# Designing a Minibinder for a DUF2487 Domain-Containing Protein, Swap by Swap

The target's chain ends in a tryptophan, and that last residue sits in a loop at the edge of the binding site. Around it lie more loop residues, among them a phenylalanine and an arginine, and helices carrying both charged and greasy side chains. The target is a DUF2487 domain-containing protein from Salisediminibacterium halotolerans, and the binder is a 91-residue minibinder.

Everything here about structure and binding is calculated by computer; none of it has been measured in a laboratory.

Target sequence: MRWNAESLNYYAEAKEYVDTALIPLVPFNFQEKTQSAAEQGEYVQLLSEGIENQFAGRIMLTPPYTYLQTDSLKSQCEALKQWDDHLLEAGFAHRFYITGDPAWRSLSPAEEAEVIWMPPISLSSMEMKQVKSVISQQIDQIVPLITGRW

Starting binder, our first reference: MKEIRKLLEKLIERGKKLPPEEQEPFYFRAEGIFWKALSPVASSEQIAEYNKLIRETAEESDDEDGLEGLSGKERLELYLENFDEVFEEQQ

A model of the two together, with the target as the first chain:
Amino acid sequence: MRWNAESLNYYAEAKEYVDTALIPLVPFNFQEKTQSAAEQGEYVQLLSEGIENQFAGRIMLTPPYTYLQTDSLKSQCEALKQWDDHLLEAGFAHRFYITGDPAWRSLSPAEEAEVIWMPPISLSSMEMKQVKSVISQQIDQIVPLITGRW
Amino acid sequence: MKEIRKLLEKLIERGKKLPPEEQEPFYFRAEGIFWKALSPVASSEQIAEYNKLIRETAEESDDEDGLEGLSGKERLELYLENFDEVFEEQQ
């Protein structure tokens, strides 16, 4: 399921089965490495879209969580906890955060939430067919981590 | 496992009997019912293998969108088509 008005028309009757939230973590940084942050955000959003598409009806793809990458890790994690609490209270028993930011490899907003770090891949020099193949390969590595919690 | 396969068949047939405007909302819900019913009785590895097979089969149909281009009914039909290859131990 996607966060848009059309999809959410189905939510009330489907919410018992849409029990998994997938949250793309998108870095925002105009201080340094701006291009890398933007490429990272594009990568995790494409990856998350592909994962939701394979488990439509059980996975809610949330809006991207955009964070100020120049903030302290403590501040970033504390802010994400509020988002995670909201999802847990809404009935998303399973929560997966997708990130290309290596700072998140050792962090989690809650004990029961999963942060999946994927090494970022620059897609800008690739043809569409190649991008699709690369994304599919990365999805195949993530899916067992999600289904292993189900 | 025979029960999950039969559930998938029943979901597809139940949706066909609905008014046309109710079918896609039902099939969306049926996808969630299916994935949630399958996960307790299949290993994570089996589900990952099945999911990959489904995606690859959709891509082979010369459909530029793969799974994204399929209706909820078509997705469930694809799930049924590929079920036995992964989950059939003895029929």
């Amino acid at each position: 399921m996607r966060w848009n008005a059309e999809s959410l028309n189905y939510y009330a009757e489907a919410k018992e089965y849409v029990d998994t939230a997938l949250i793309p973590l998108v870095p925002f940084n105009f201080q340094e490495k701006t291009q890398s942050a933007a490429e990272q955000g594009e990568y995790v959003q494409l990856l998350s879209e592909g994962i939701e598409n394979q488990f439509a009806g059980r996975i809610m793809l949330t809006p991207p969580y955009t964070y100020l990458q120049t903030d302290s890790l403590k501040s970033q994690c504390e802010a994400l906890k509020q988002w995670d609490d909201h999802l847990l209270e809404a009935g998303f028993a399973h929560r997966f955060y997708i990130t290309g930011d290596p700072a998140w490899r050792s962090l989690s907003p809650a004990e029961e939430a999963e942060v999946i770090w994927m090494p970022p891949i620059s897609l800008s020099s690739m043809e569409m067919k190649q991008v699709k193949s690369v994304i599919s390969q990365q999805i195949d590595q993530i899916v067992p981590l999600i289904t292993g919690r189900w | 496992m025979k029960e999950i396969r039969k559930l998938l068949e029943k979901l597809i047939e139940r949706g066909k009997k609905l008014p046309p405007e109710e079918q896609e909302p039902f099939y969306f819900r049926a996808e969630g019912i299916f994935w949630k019913a399958l996960s307790p009785v299949a290993s994570s590895e089996q589900i990952a293998e099945y999911n990959k097979l489904i995606r690859e089969t959709a891509e082979e149909s010369d459909d530029e969108d793969g799974l994204e281009g399929l209706s909820g009914k078509e997705r469930l039909e694809l799930y049924l088509e590929n079920f036995d290859e992964v989950f059939e131990e003895q029929q």

In the starting model, the binder's helix 2 lies along target residues Tyr10 to Asp19 and the loop from Phe55 to Arg58. Its helix 3 faces Gln54 and the target stretch from Ser136 to Gly148. A loop and helix 4 reach Asn53. Each mutant below is compared with the reference, meaning the best design so far. A swap such as W35R replaces the binder's Trp35 with arginine.

## 1. W35R

Does W35R reduce the binder's affinity for the target?

Yes, the prediction is a large drop, so the reference stays as it was. Trp35, on helix 2, rests against the target's Phe55 and Arg58, and its backbone hydrogen-bonds to Arg58. Arg35 still touches Phe55 and gains a hydrogen bond to the backbone of Gln54, but it loses Arg58 altogether. A likely reason is charge: a second arginine is a poor neighbor for Arg58, while a neutral aromatic ring suits it.

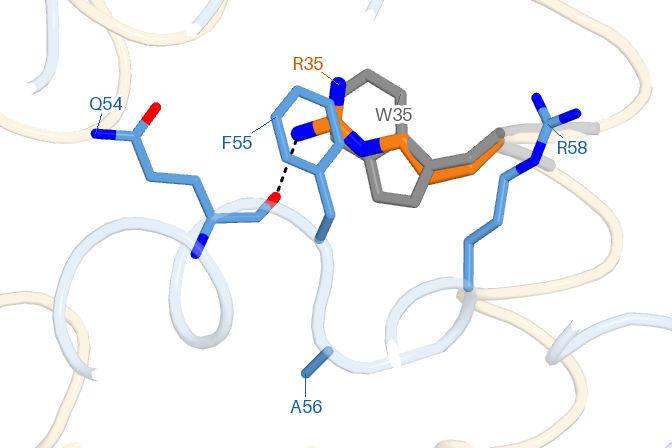
Close-up of W35R with target residues Gln54, Phe55, Ala56 and Arg58; the old side chain is gray, the new one orange and the target blue. Dashes in these pictures mark polar contacts in a single prediction; a bond that most other predictions lack is treated as absent in the text.

## 2. F28L, S39A and E68D

Does combining F28L, S39A and E68D weaken binding?

No, predicted binding is about the same, and the reference is kept. On helix 2, Phe28 touches a broad patch of the target, including Met1, Tyr10, Ala14 and Ala56; Leu28 keeps only Met1, Ala56 and Gly57. Ala39 stays against Trp150 but cannot make Ser39's hydrogen bond to Arg58. In the loop, Asp68 gains a hydrogen bond to the target's Asn53. Gains and losses may cancel, but this mutant alone cannot show which swap does what.

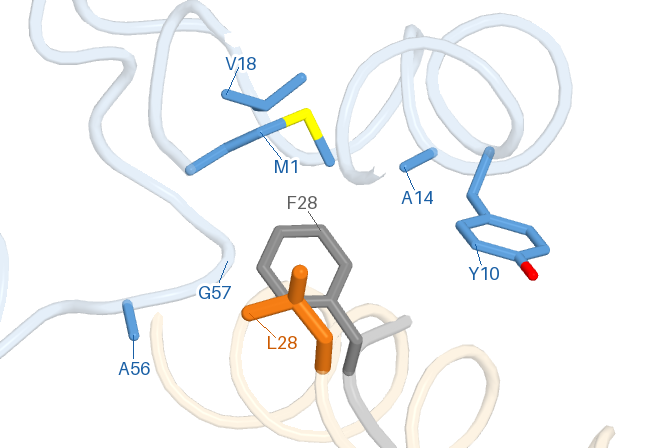
Close-up of F28L with target residues Met1, Tyr10, Ala14, Val18, Ala56 and Gly57.

## 3. F28L

Is F28L, made alone, an upgrade?

Yes, a predicted upgrade, and this mutant becomes the reference. Leu28 touches only Ala56 and Gly57, where Phe28 reached six target residues, while the binder's Glu31 gains contact with Ala56. The contact list is shorter, so it doesn't explain the gain; perhaps the smaller side chain simply fits better beside these small residues. Set against the previous mutant, the result suggests that S39A, E68D or the two together cost what F28L gains.

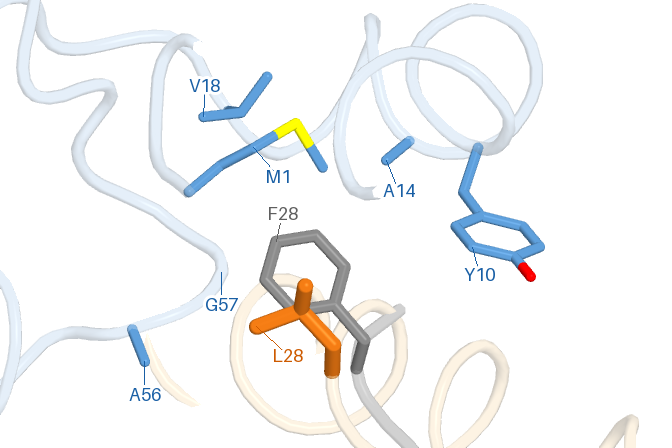
Close-up of F28L, made alone, with target residues Met1, Tyr10, Ala14, Val18, Ala56 and Gly57.

## 4. P25Y, K52R and R75Y

Would P25Y, K52R and R75Y together disrupt binding to the target?

Yes, binding is predicted to be badly disrupted, and the F28L design remains the reference. Tyr25 still meets the target's Tyr10. On helix 3, Arg52 stays beside Asp140 but no longer forms the salt bridge that Lys52 made. On helix 4, Tyr75 keeps a hydrogen bond to the backbone of Asn53 and loses the one to its side chain. Weaker polar pairing may contribute, but the three swaps can't be separated. Trp35 also loses its contact with Arg58.

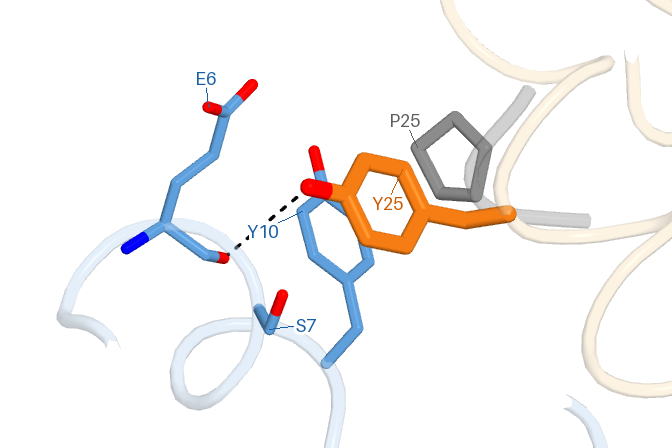
Close-up of P25Y with target residues Glu6, Ser7 and Tyr10.

## 5. E68K

Does E68K improve binding to the target?

No, it's predicted to be roughly neutral, so the reference doesn't change. Glu68, in the loop before helix 4, lies against the target's Asn53, and Lys68 all but loses that contact. Asn53 carries no charge, which may be why reversing the charge here matters so little. A few contacts elsewhere fade too, including Leu28 with Gly57, without a clear predicted cost.

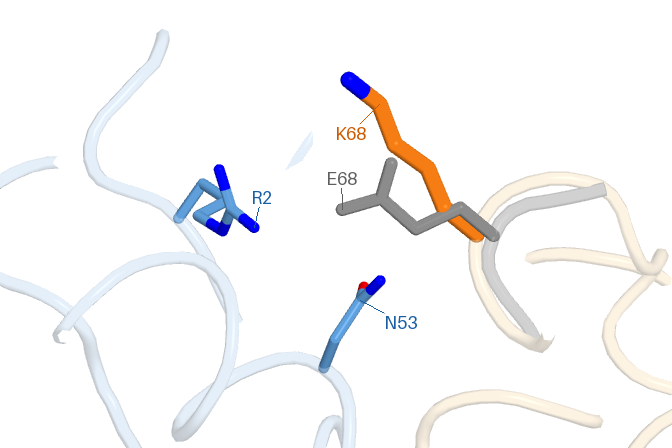
Close-up of E68K with target residues Arg2 and Asn53.

## 6. I33V, S44Q and E68I

Do I33V, S44Q and E68I together reduce the binder's affinity for the target?

Yes, by a large margin in the prediction, and the F28L design is still the one to beat. Val33 keeps Ile33's contact with the target's Tyr17, and Ile68 keeps Glu68's contact with Asn53. The clearest change is on helix 3. Ser44 hydrogen-bonds to Thr147 and to the backbones of Pro144 and Gly148; Gln44 holds on only to the Pro144 backbone and touches Gly148. The longer side chain may suit this spot poorly, though no single swap is isolated.

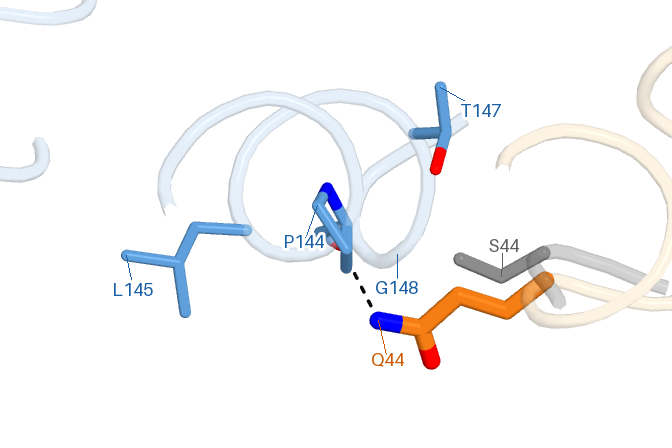
Close-up of S44Q with target residues Pro144, Leu145, Thr147 and Gly148.

## 7. I33R, A48T and N51A

Does the trio I33R, A48T and N51A weaken binding?

No, it is predicted to strengthen it, and all three swaps are carried into the new reference. Arg33 still lies against the target's Tyr17. Thr48 keeps Ala48's contact with Pro144, adds Val143 and hydrogen-bonds to Thr147. Ala51 gives up Asn51's side-chain hydrogen bonds to Gln54, yet stays against Gln54 and Phe55, with a backbone hydrogen bond to Gln54. Threonine's added polar group may help, but the credit can't be divided among the three.

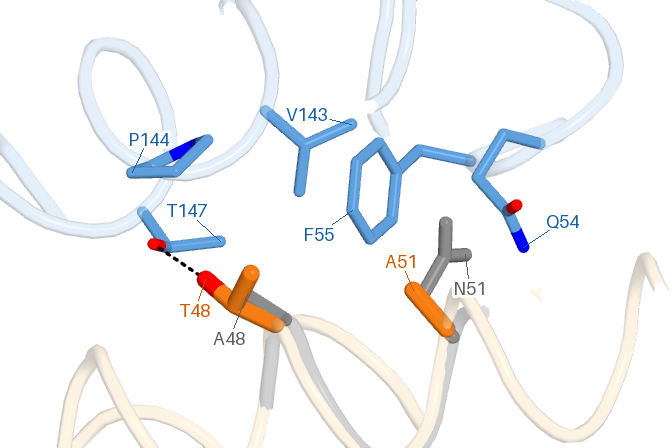
Close-up of N51A and A48T with target residues Gln54, Phe55, Val143, Pro144 and Thr147.

## 8. E31Q, R33K and R55Q

Is the combination of E31Q, R33K and R55Q an upgrade?

No, more of a sidegrade in the prediction, and the reference holds. Gln31 and Lys33 keep their predecessors' contacts with the target's Ala56 and Tyr17. Arg55, on helix 3, has a salt bridge with Asp140 and hydrogen bonds to Gln54 and Ser136; Gln55 loses nearly all of this. The contacts don't explain why so visible a loss has so little predicted effect.

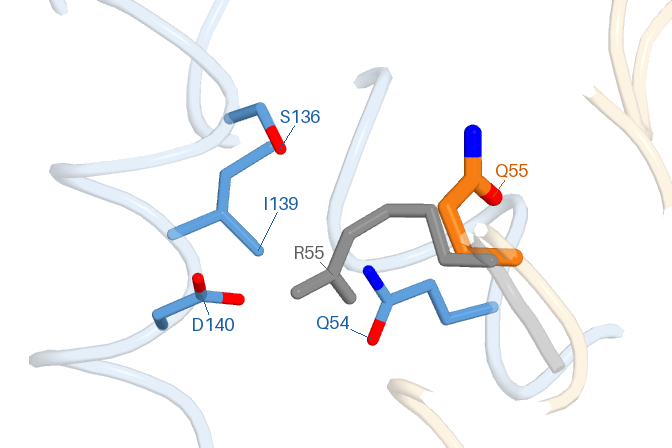
Close-up of R55Q with target residues Gln54, Ser136, Ile139 and Asp140.

## 9. L67F, E68D and R75D

Would L67F, E68D and R75D disrupt binding to the target?

Yes, binding is predicted to be worse, and the reference is retained. Phe67 moves from the target's Gln54 to a new set of neighbors, Leu46, Met128, Lys132 and Ile135. Asp68 nearly loses Asn53, and Asp75 makes none of Arg75's hydrogen bonds to that residue. The shorter, oppositely charged Asp75 may be part of the problem, but the swaps were made together. Leu28 also loses its contacts with Ala56 and Gly57.

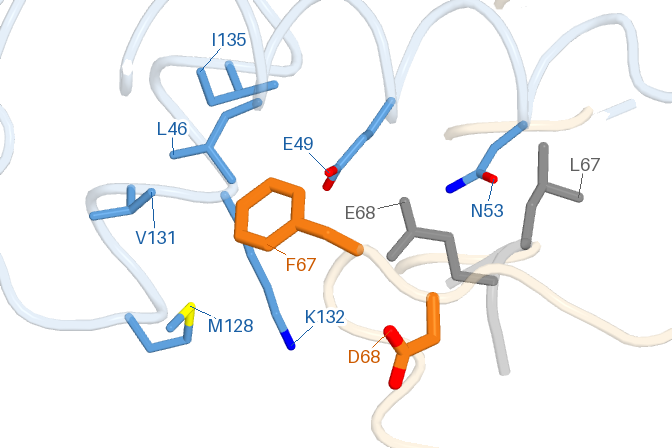
Close-up of L67F and E68D, with the old binder laid onto the new pose, showing target residues Leu46, Glu49, Asn53, Met128, Val131, Lys132 and Ile135.

## 10. I47Q

Does I47Q improve binding to the target?

No, the predicted effect is roughly neutral, and the reference is unchanged. Ile47, on helix 3, touches the target's Thr147, and so does Gln47. Threonine has both a methyl and a hydroxyl group, so it can plausibly sit beside either a greasy or a polar side chain.

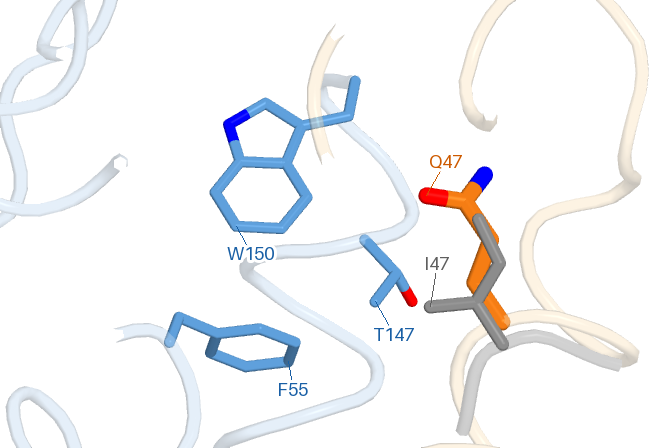
Close-up of I47Q with target residues Phe55, Thr147 and Trp150.

## 11. R29I

Does R29I reduce the binder's affinity for the target?

No, the prediction leaves it about as it is, and Arg29 stays in the reference. Arg29, on helix 2, forms a salt bridge with the target's Glu13 and touches Ala14 and Tyr17. Ile29 can't form the salt bridge but still touches all three residues. That retained contact may make up for the missing charge pair.

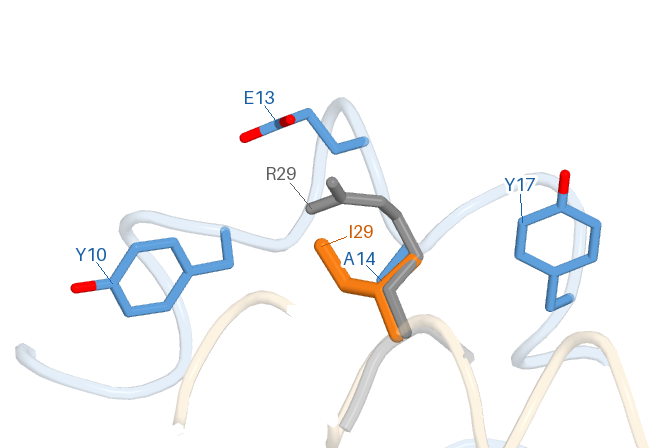
Close-up of R29I with target residues Tyr10, Glu13, Ala14 and Tyr17.

## 12. E31D, K36R and R55E

Do E31D, K36R and R55E, taken together, weaken binding?

No, binding looks unaffected in the prediction, and the reference stands. Asp31 trades Ala56 for Gly57, with a hydrogen bond to that residue's backbone. Arg36 keeps Lys36's salt bridge with the target's Asp19 and its hydrogen bond to the backbone of Glu16, though it sits near Arg58, as Lys36 did. Glu55 keeps a hydrogen bond to Gln54 but places a negative charge near Asp140. That should be unfavorable, so something else in the trio may compensate.

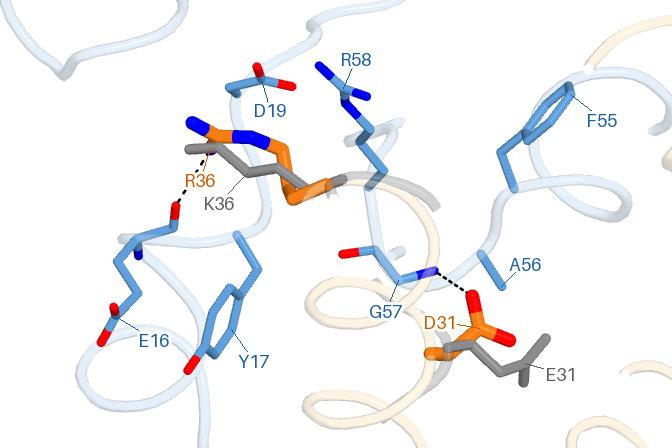
Close-up of K36R and E31D with target residues Glu16, Tyr17, Asp19, Phe55, Ala56, Gly57 and Arg58.

## 13. E64D

Is E64D an upgrade?

No, it is predicted to be another even trade, so Glu64 remains. In the reference, this loop residue has no lasting contact with the target. With Asp64, the binder's backbone hydrogen-bonds to the target's Lys132. The side chain keeps its negative charge and is only slightly shorter, which fits a small effect.

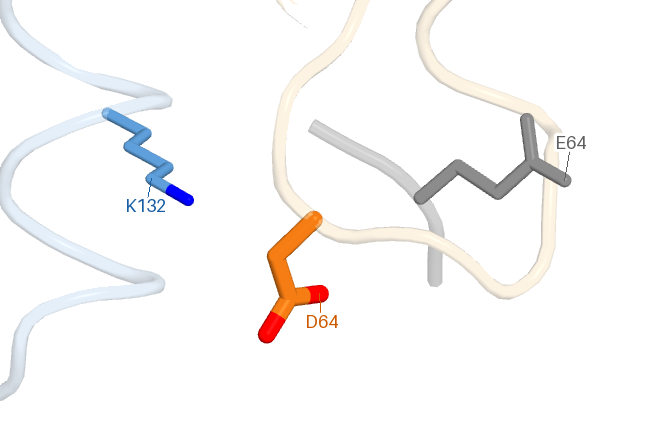
Close-up of E64D with target residue Lys132.

## 14. L28I, R29D and S44N

Would L28I, R29D and S44N disrupt binding to the target?

Yes, the mutant is predicted to bind worse, and the reference is kept. Ile28 loses Ala56 and has only a faint contact with Gly57. Asp29 keeps Tyr17 but loses Glu13 and Ala14. Asn44 still hydrogen-bonds to Thr147 and to the Gly148 backbone, so that position looks less disturbed. Putting a negative charge near Glu13 is a plausible cause, though the swaps aren't separated.

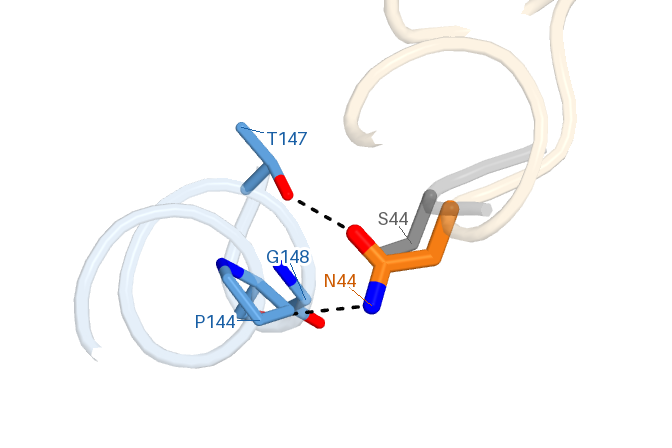
Close-up of S44N with target residues Pro144, Thr147 and Gly148.

## 15. E9I

Does E9I improve binding to the target?

No, it's roughly neutral by prediction, and the reference keeps Glu9. This helix 1 position has no lasting contact with the target before or after the swap, so a small effect is unsurprising.

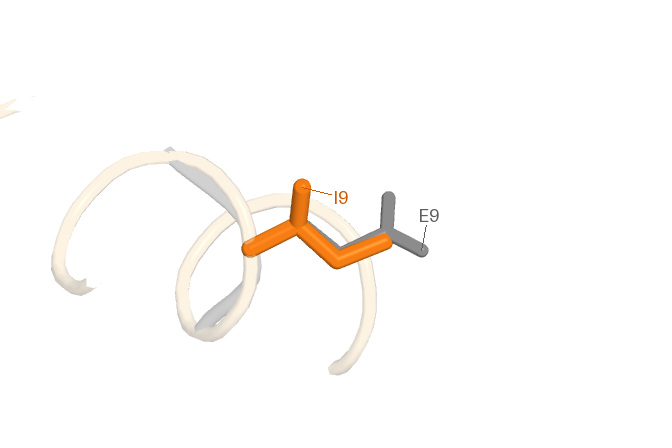
Close-up of E9I, with no target residue close enough to be drawn.

## 16. E68K, in the current reference

Does E68K reduce the binder's affinity for the target now that positions 33, 48 and 51 have changed?

No, predicted affinity stays about the same, and Glu68 remains. As in the earlier background, Lys68 nearly loses Glu68's contact with the target's Asn53. The repeat supports the view that this contact adds little.

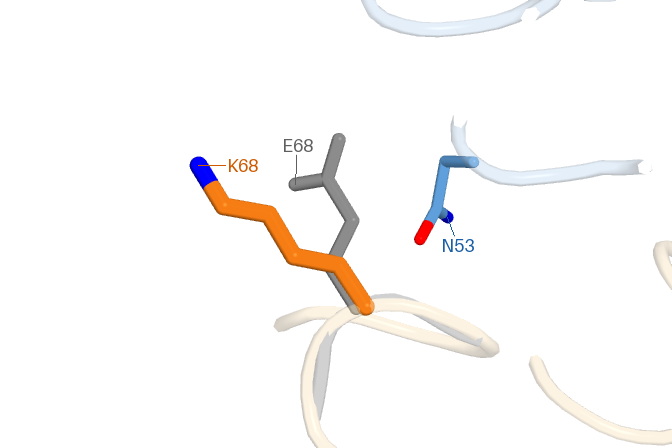
Close-up of E68K in the current reference with target residue Asn53.

## The best design

The best design overall is the reference set by the seventh mutant. It carries F28L, I33R, A48T and N51A, and is predicted to bind better than the starting binder.

Final binder: MKEIRKLLEKLIERGKKLPPEEQEPFYLRAEGRFWKALSPVASSEQITEYAKLIRETAEESDDEDGLEGLSGKERLELYLENFDEVFEEQQ

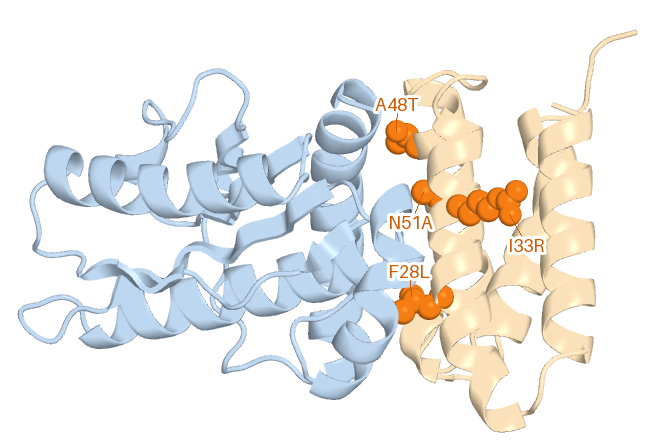
The whole final complex, with the target pale blue, the binder pale orange and the side chains that differ from the start shown as orange spheres.

## What this target wants from a binder

The predictions favor a neutral aromatic side chain at binder position 35, against the target's Phe55 and Arg58. This is the clearest single lesson: arginine there costs a great deal. At position 28, beside Ala56 and Gly57, leucine is favored over phenylalanine; isoleucine appears only in a losing combination.

On helix 3, a small polar residue at 44 looks sensible near Thr147 and Gly148, since glutamine and asparagine both appear in mutants that lose, though never alone. Threonine at 48 and alanine at 51 arrived with Arg33 in a winning trio, so they are best kept together.

Lys52, opposite Asp140, and Arg75, at Asn53, are worth keeping, with the caution that their replacements were only tested in groups. At 29, arginine and isoleucine are predicted to do equally well, while aspartate near Glu13 is a risk.

Positions 9, 47 and 64 tolerate the single swaps tried, and 68 accepts lysine. Position 55 seems forgiving too, though only in combinations. What to avoid, above all, is extra positive charge beside Arg58, extra negative charge beside Glu13, and the assumption that more contacts always mean better predicted binding.